The surface covered by the binder in this run is a stretch of helices and adjoining loops on a STAS/SEC14 domain-containing protein from the Patescibacteria group. The binder is a helical minibinder of 73 residues. All structures here are computed, and each outcome reflects how a structure predictor rates a variant's interface, with nothing measured.

Target sequence: MSKDDKNLDIKVGAGNILNLTIAGDISGSNMAKLTEWIQEVKQSILDLHKKTGDRVLCLVDITGLEKYDPEAITILADMMKENEPHIKKTATFGGSKYVVLAEDVVVALSGRKNLKGFEKKEKALAWLNGEDEAAEADPEVEL

Starting binder: NPLSEEELEFAIILAKKMIILLDGAMALGKEDDDDDEEEREKKMEEFEQVLETAEYLVKELKERIAELKKAAQ

Folding the sequences together gives this model.
């Protein structure tokens, strides 16, 4: 069943960047799948850390995220805080400007500033690679 | 390590700002003619979901602060 779940995916991409997908409906009965997926993410992070000897770069595609329970936000934030020792940076892309407001709370709950949201994948990748510190200020939604 | 009370209070401030901004965006109510009914309904569902999320976060974080204070007794 997990191999057919296009909504919650984990792949190692170019440059050993961990590519995560959070899409579709992750509310209600799908919360159990989210919890299982979080354990797979934790293991993937540990595996990459062992392979590279370095903290992990994560890229998260939320373009297709359609529905979620509010509780999922705290669960994901708690996962990110728990995984922080092995994570160098996490970038998300594809969320609406209103979802980016929720990401500010997730950043605060994670306790660190190594999680940023971007509109486009290319800018997220540039930030993960450290190429565009001056350009990292794609104006995040300023409130 | 769990978040401190101060860090949780900061997250509550952010969640409350979300509520204010989303309420303002919804009140502007762009009854424009550029969206069909399905797209307008999807936009409203997204607003409602994010607003519900912000309200939930305020409640959850206040509960976490209360638990921290109780554990410090």
């Amino acid at each position: 069943m997990s191999k057919d779940d296009k909504n919650l995916d984990i792949k190692v991409g170019a440059g050993n960047i961990l590519n995560l997908t959070i899409a579709g409906d992750i509310s209600g009965s799908n919360m159990a799948k989210l919890t299982e997926w979080i354990q797979e993410v934790k293991q993937s992070i540990l595996d990459l850390h062992k392979k590279t000897g370095d903290r992990v770069l994560c890229l998260v595609d939320i373009t297709g995220l359609e529905k979620y329970d509010p509780e999922a936000i705290t669960i994901l934030a708690d996962m990110m805080k728990e995984n922080e020792p092995h994570i160098k940076k996490t970038a998300t892309f594809g969320g609406s400007k209103y979802v980016v407001l929720a990401e500010d709370v997730v950043v605060a709950l994670s306790g660190r500033k190594n999680l940023k949201g971007f509109e486009k994948k290319e800018k997220a990748l540039a930030w993960l690679n450290g190429e565009d510190e001056a350009a990292e200020a794609d104006p995040e939604v300023e409130l | 390590n769990p978040l401190s009370e101060e860090e949780l209070e900061f997250a509550i401030i952010l969640a409350k700002k979300m509520i204010i901004l989303l309420d303002g965006a919804m009140a502007l109510g762009k009854e424009d003619d550029d969206d069909d009914e399905e797209e307008r309904e999807k936009k409203m569902e997204e607003f409602e979901q994010v607003l519900e999320t912000a309200e939930y976060l305020v409640k959850e974080l206040k509960e976490r602060i209360a638990e921290l204070k109780k554990a410090a007794q």

Among the residues named below, those numbered 67 or higher are the target's, and the rest are the binder's.

What does L14->I + F47->Y + L61->F do to the starting design? It brings a predicted gain and becomes the running best. The start has no reliable placement on the target, so there are no old contacts to compare. Now I14, in the binder's first helix, rests against target A108. In the second helix, Y47 lies against and hydrogen-bonds to Y98, while F61 meets T74 and L109. Nonpolar bulk and an added hydroxyl plausibly suit these partners, but no single change can take the credit.

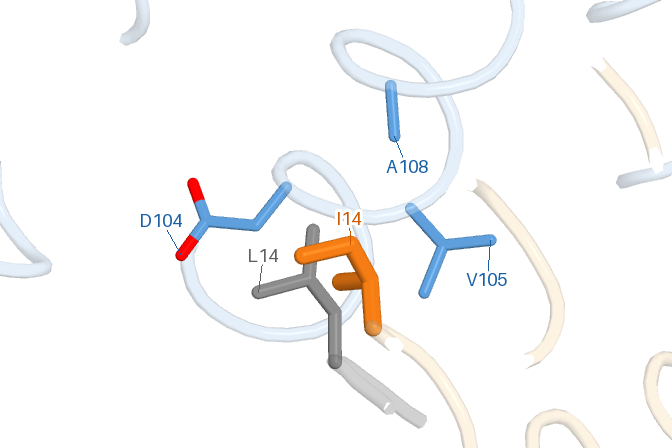
L14->I near target D104, V105 and A108, with the old side chain gray, the new one orange and target residues blue. Throughout, dashed lines are the polar contacts of just the one model drawn; a bond that most other predictions lack is treated as absent in the text.

How does P2->E + E46->Q + T53->L fare? Computed binding goes down sharply, and the binder's placement becomes uncertain. P2 and E46 only graze the target, whereas T53, in the second helix, sits against P70 and I73. A larger leucine may crowd that spot, though its effect is not isolated.

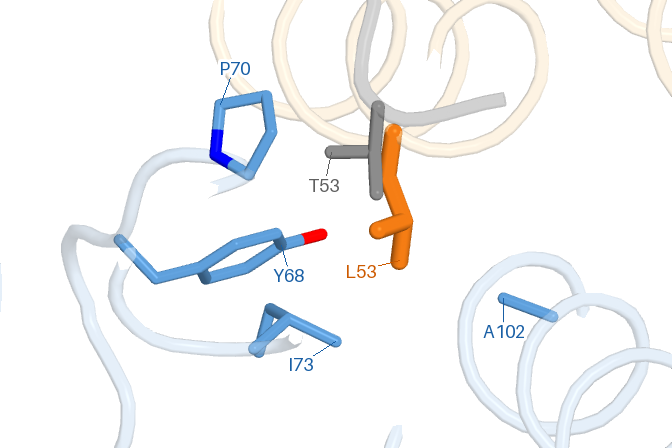
T53->L beside target Y68, P70, I73 and A102.

What follows from F10->D + E46->P + F61->M? A large predicted loss, with no dependable docking. Aspartate puts a charge where F10 covers nonpolar A108, proline can disrupt the second helix, and methionine removes the ring lying against T74 and L109. Any of these could be responsible.

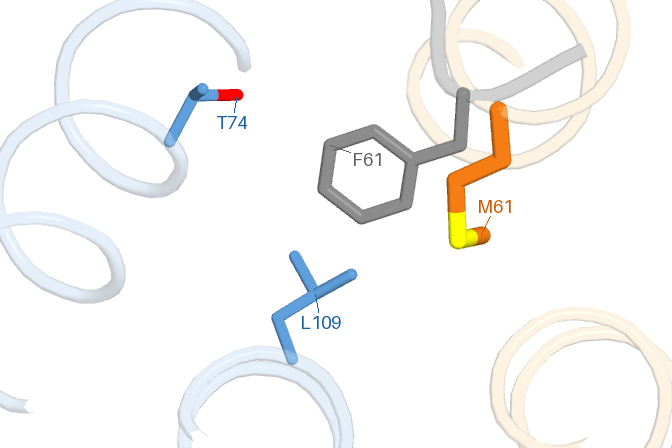
F61->M with target T74 and L109.

And L3->P alone? It ranks lower. L3, in the binder's opening loop, leans on target K81 and L109, and with proline the predictor cannot place the binder reliably. In this setting, the shorter, rigid residue seems a poor substitute.

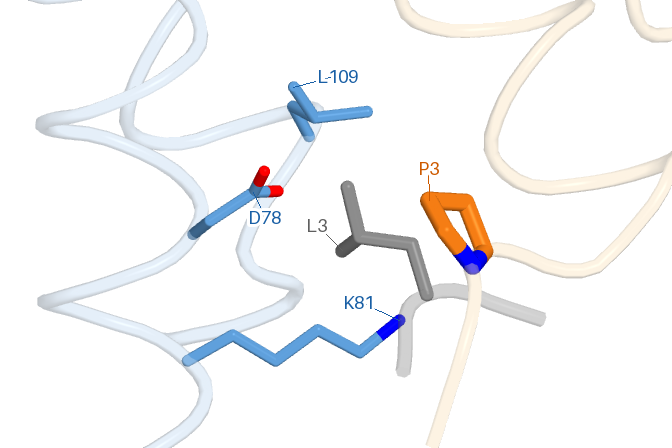
L3->P near target D78, K81 and L109.

Where does V50->H leave the design? Computed binding goes down. In the second helix, V50 touches target A102. Histidine instead hydrogen-bonds to Y68 and the backbone of Y98, and contacts Y98 and V99. However, T53 loses I73, and Y56 and L57 lose T74, so the new bonds may come at the expense of the fit further along the helix.

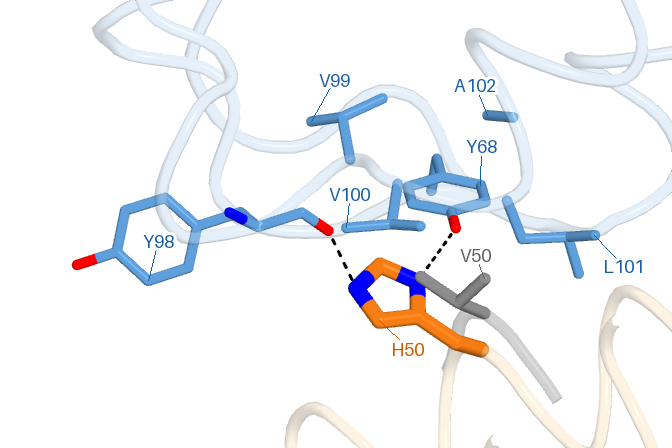
V50->H among target Y68, Y98, V99 and A102.

What about N1->S + V50->H + T53->N? The calculation strongly disfavors it and finds no convincing arrangement. N1 only brushes K81, but asparagine at 53 puts a polar amide against nonpolar P70 and I73. That may add to the cost already seen for histidine alone.

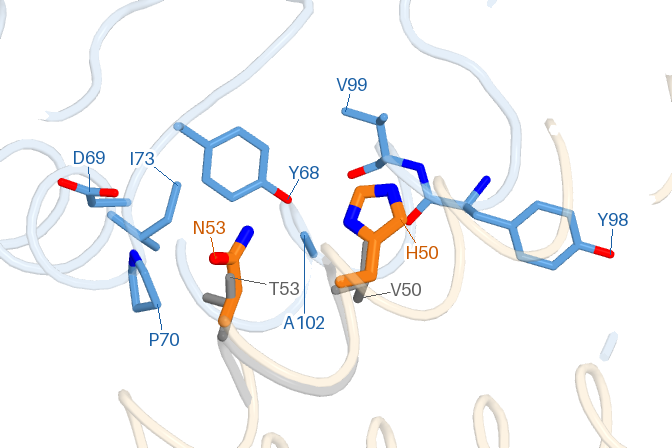
V50->H + T53->N laid onto the earlier design's pose, near target Y68, P70, I73 and Y98.

How is E7->Q + T53->W + Y56->I rated? It ranks far lower, and its position on the target is unresolved. Glutamine cannot keep the salt bridge from first-helix E7 to K81. Tryptophan is far bulkier than T53, and isoleucine replaces a ring touching P70, E71 and T74. This step cannot separate the three.

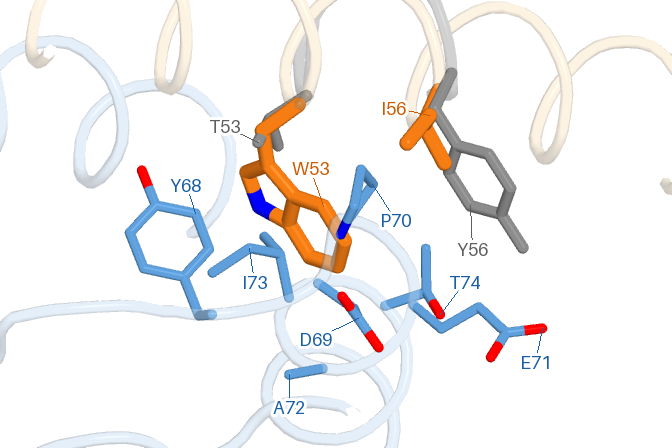
T53->W + Y56->I laid onto the earlier design's pose, by target P70, E71, I73 and T74.

What comes of E7->H + F10->Y + V50->W? The result is a predicted loss. Y10 keeps the contact with A108, and W50 reaches beyond A102 to Y68, Y98 and V99. But H7 trades the K81 salt bridge for contact with L109, binder R64 loses its salt bridge to D78, and Y56 and L57 leave T74. Extra aromatic surface apparently fails to repay these losses.

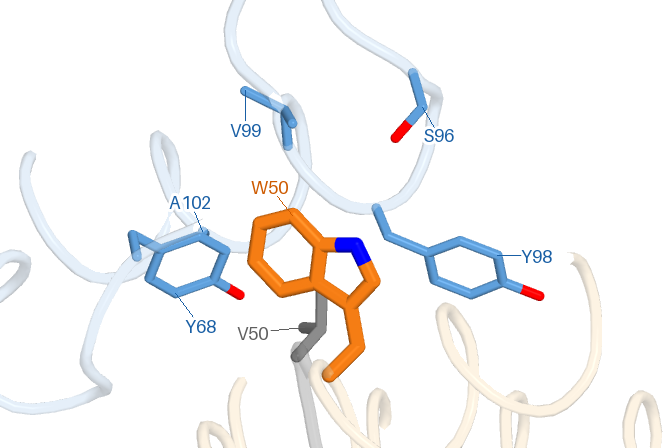
V50->W with target Y68, Y98, V99 and A102.

How does the calculation treat E7->P + L21->Y + E52->I? It disfavors the variant, leaving its docking in doubt. Proline removes the K81 salt bridge and may strain the first helix. The other changes disturb L21's contact with target L143 and E52's with P70, so the cause is unsettled.

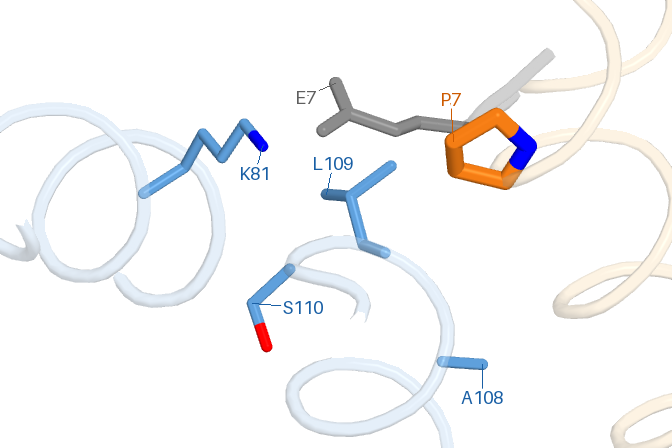
E7->P near target K81, A108, L109 and S110.

What happens with L3->P + Q49->H + V50->H? Computed binding goes up greatly, and all three changes enter the running best. P3 keeps L109 and gives up K81, which N1 and the backbone of P2 now engage. H49 retains glutamine's hydrogen bond to the Y68 backbone and leans on K67. H50 leaves A102 to hydrogen-bond to Y68 and lie against Y68 and Y98, while binder L22 also reaches Y98. Since P3 and H50 each rank lower alone, the gain seems to depend on H49 or on the combination. Q49->H is never tested separately.

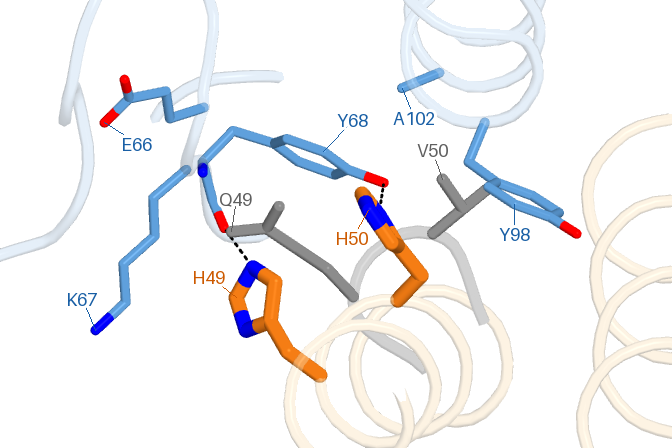
Q49->H + V50->H beside target K67, Y68, Y98 and A102.

Where does N1->Q + A11->Y + H49->E land? It ranks far lower, without a trustworthy placement. Small A11, in the first helix, sits against L109, where tyrosine may not fit. The step also alters the contact with K81 and replaces the histidine beside K67 and Y68, obscuring which matters most.

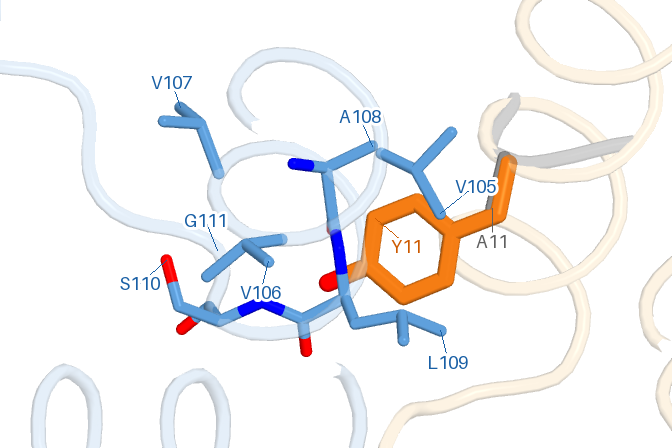
A11->Y laid onto the earlier design's pose, near target V105, A108 and L109.

What is the effect of L8->F + A11->S + H50->A? Computed binding is about level, and the running best stays. F8 meets L109 more fully than leucine does, and S11 adds a hydrogen bond to that residue's backbone. A50 keeps Y98 but loses Y68, hydrogen bond included. Either gains and losses cancel, or these contacts matter little.

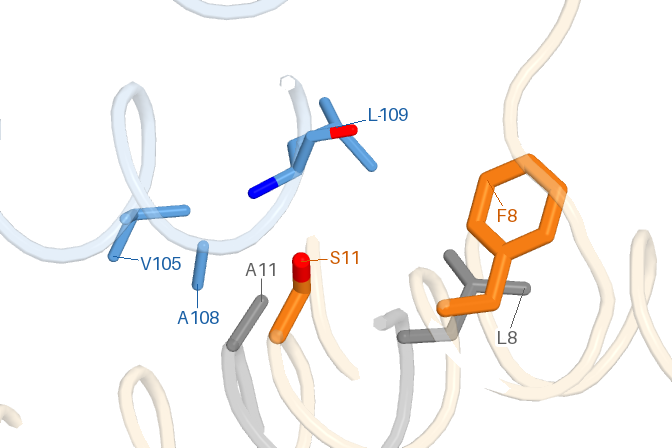
L8->F + A11->S with target V105, A108 and L109.

How about N1->Q + E7->F + I14->S? This gives a large predicted loss and no settled binding position. Phenylalanine cannot pair with the charge of K81, and small, polar serine replaces the isoleucine now lying against D104 and V105. Both are plausible causes, and the change at N1 may contribute.

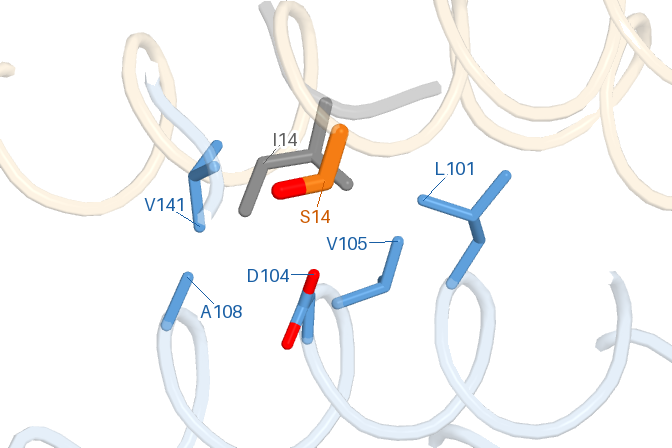
I14->S near target L101, D104, V105 and A108.

What does Y56->I do by itself? It is favored by the calculation and joins the running best. By now Y56 touches only target P70, and isoleucine keeps that contact, while P2 loses its backbone hydrogen bond to K81. A compact nonpolar side chain seems sufficient against the proline ring, but the contacts do not explain the gain.

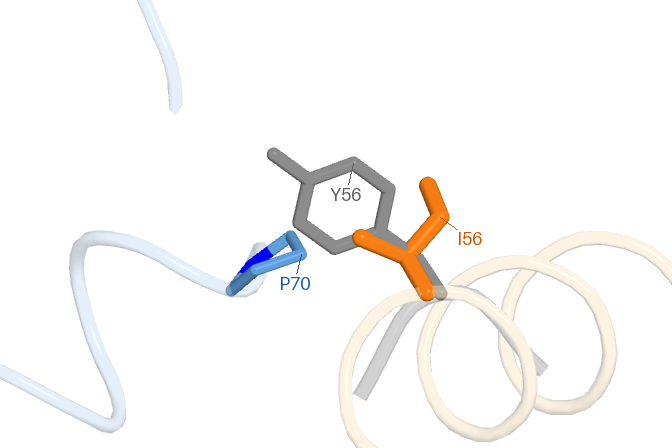
Y56->I next to target P70.

How does A25->V + L57->F + F61->M compare? Computed binding goes down steeply. Position 25 merely skims Y98 either way. F57 keeps P70 and I73 and extends to V105 and L109, the pair that F61 covers in the running best, while M61 makes only glancing contact with T74 and L109. The ring may serve better at 61 than at 57.

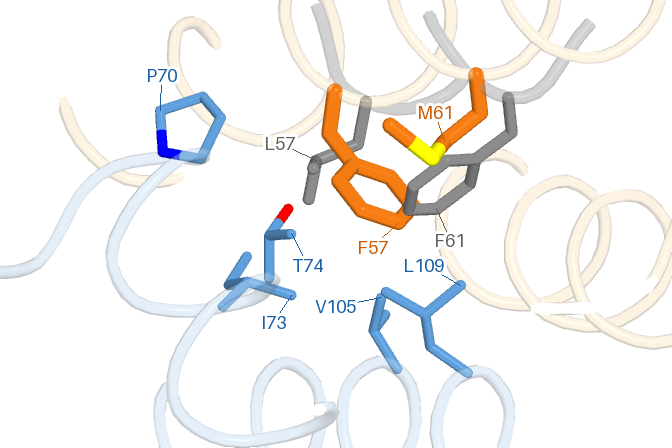
L57->F + F61->M with target P70, I73, T74, V105 and L109.

And E7->R + F10->M + L57->F? The calculation heavily disfavors it. M10 still touches A108, and F57 adds V105 to its partners. R7 gains a hydrogen bond to the S110 backbone, but places a positive charge near K81 where there was a salt bridge. Repulsion is a likely cost, though F57 is also shared with the previous step's loss.

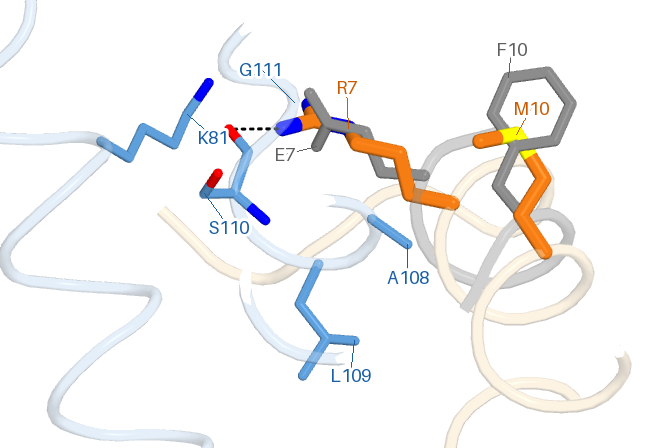
E7->R + F10->M near target K81, A108, S110 and G111.

The best design overall carries L3->P + L14->I + F47->Y + Q49->H + V50->H + Y56->I + L61->F. It ranks far higher than the start, and its interface is predicted with confidence.

Final binder: NPPSEEELEFAIIIAKKMIILLDGAMALGKEDDDDDEEEREKKMEEYEHHLETAEILVKEFKERIAELKKAAQ

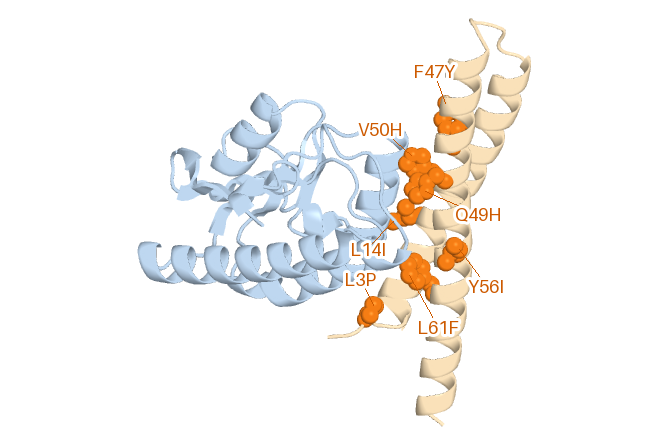
The whole final complex, with the target pale blue, the binder pale orange and side chains that differ from the start as orange spheres.

The predictions favor nonpolar cover for the target helix running from Y98 to L109. Binder F10, A11, I14, M18 and F61 supply it over L101, A102, V105, A108 and L109, with L22 and Y47 against Y98. Around target P70 and I73, they favor modest side chains: T53, I56 and L57. Polar recognition comes from an acid at position 7 facing K81, and from histidines at 49 and 50 beside K67 and Y68. Those histidines are favored together with P3, although 50 tolerates alanine alongside other changes.

The calculation argues against giving up E7, enlarging T53 or L57, replacing F61 with methionine, putting a bulky ring at 11, or making 10 or 14 small and polar. Each warning rests on changes made in groups. Added contacts alone do not assure a predicted gain, and a change disfavored by itself can be part of a favored combination.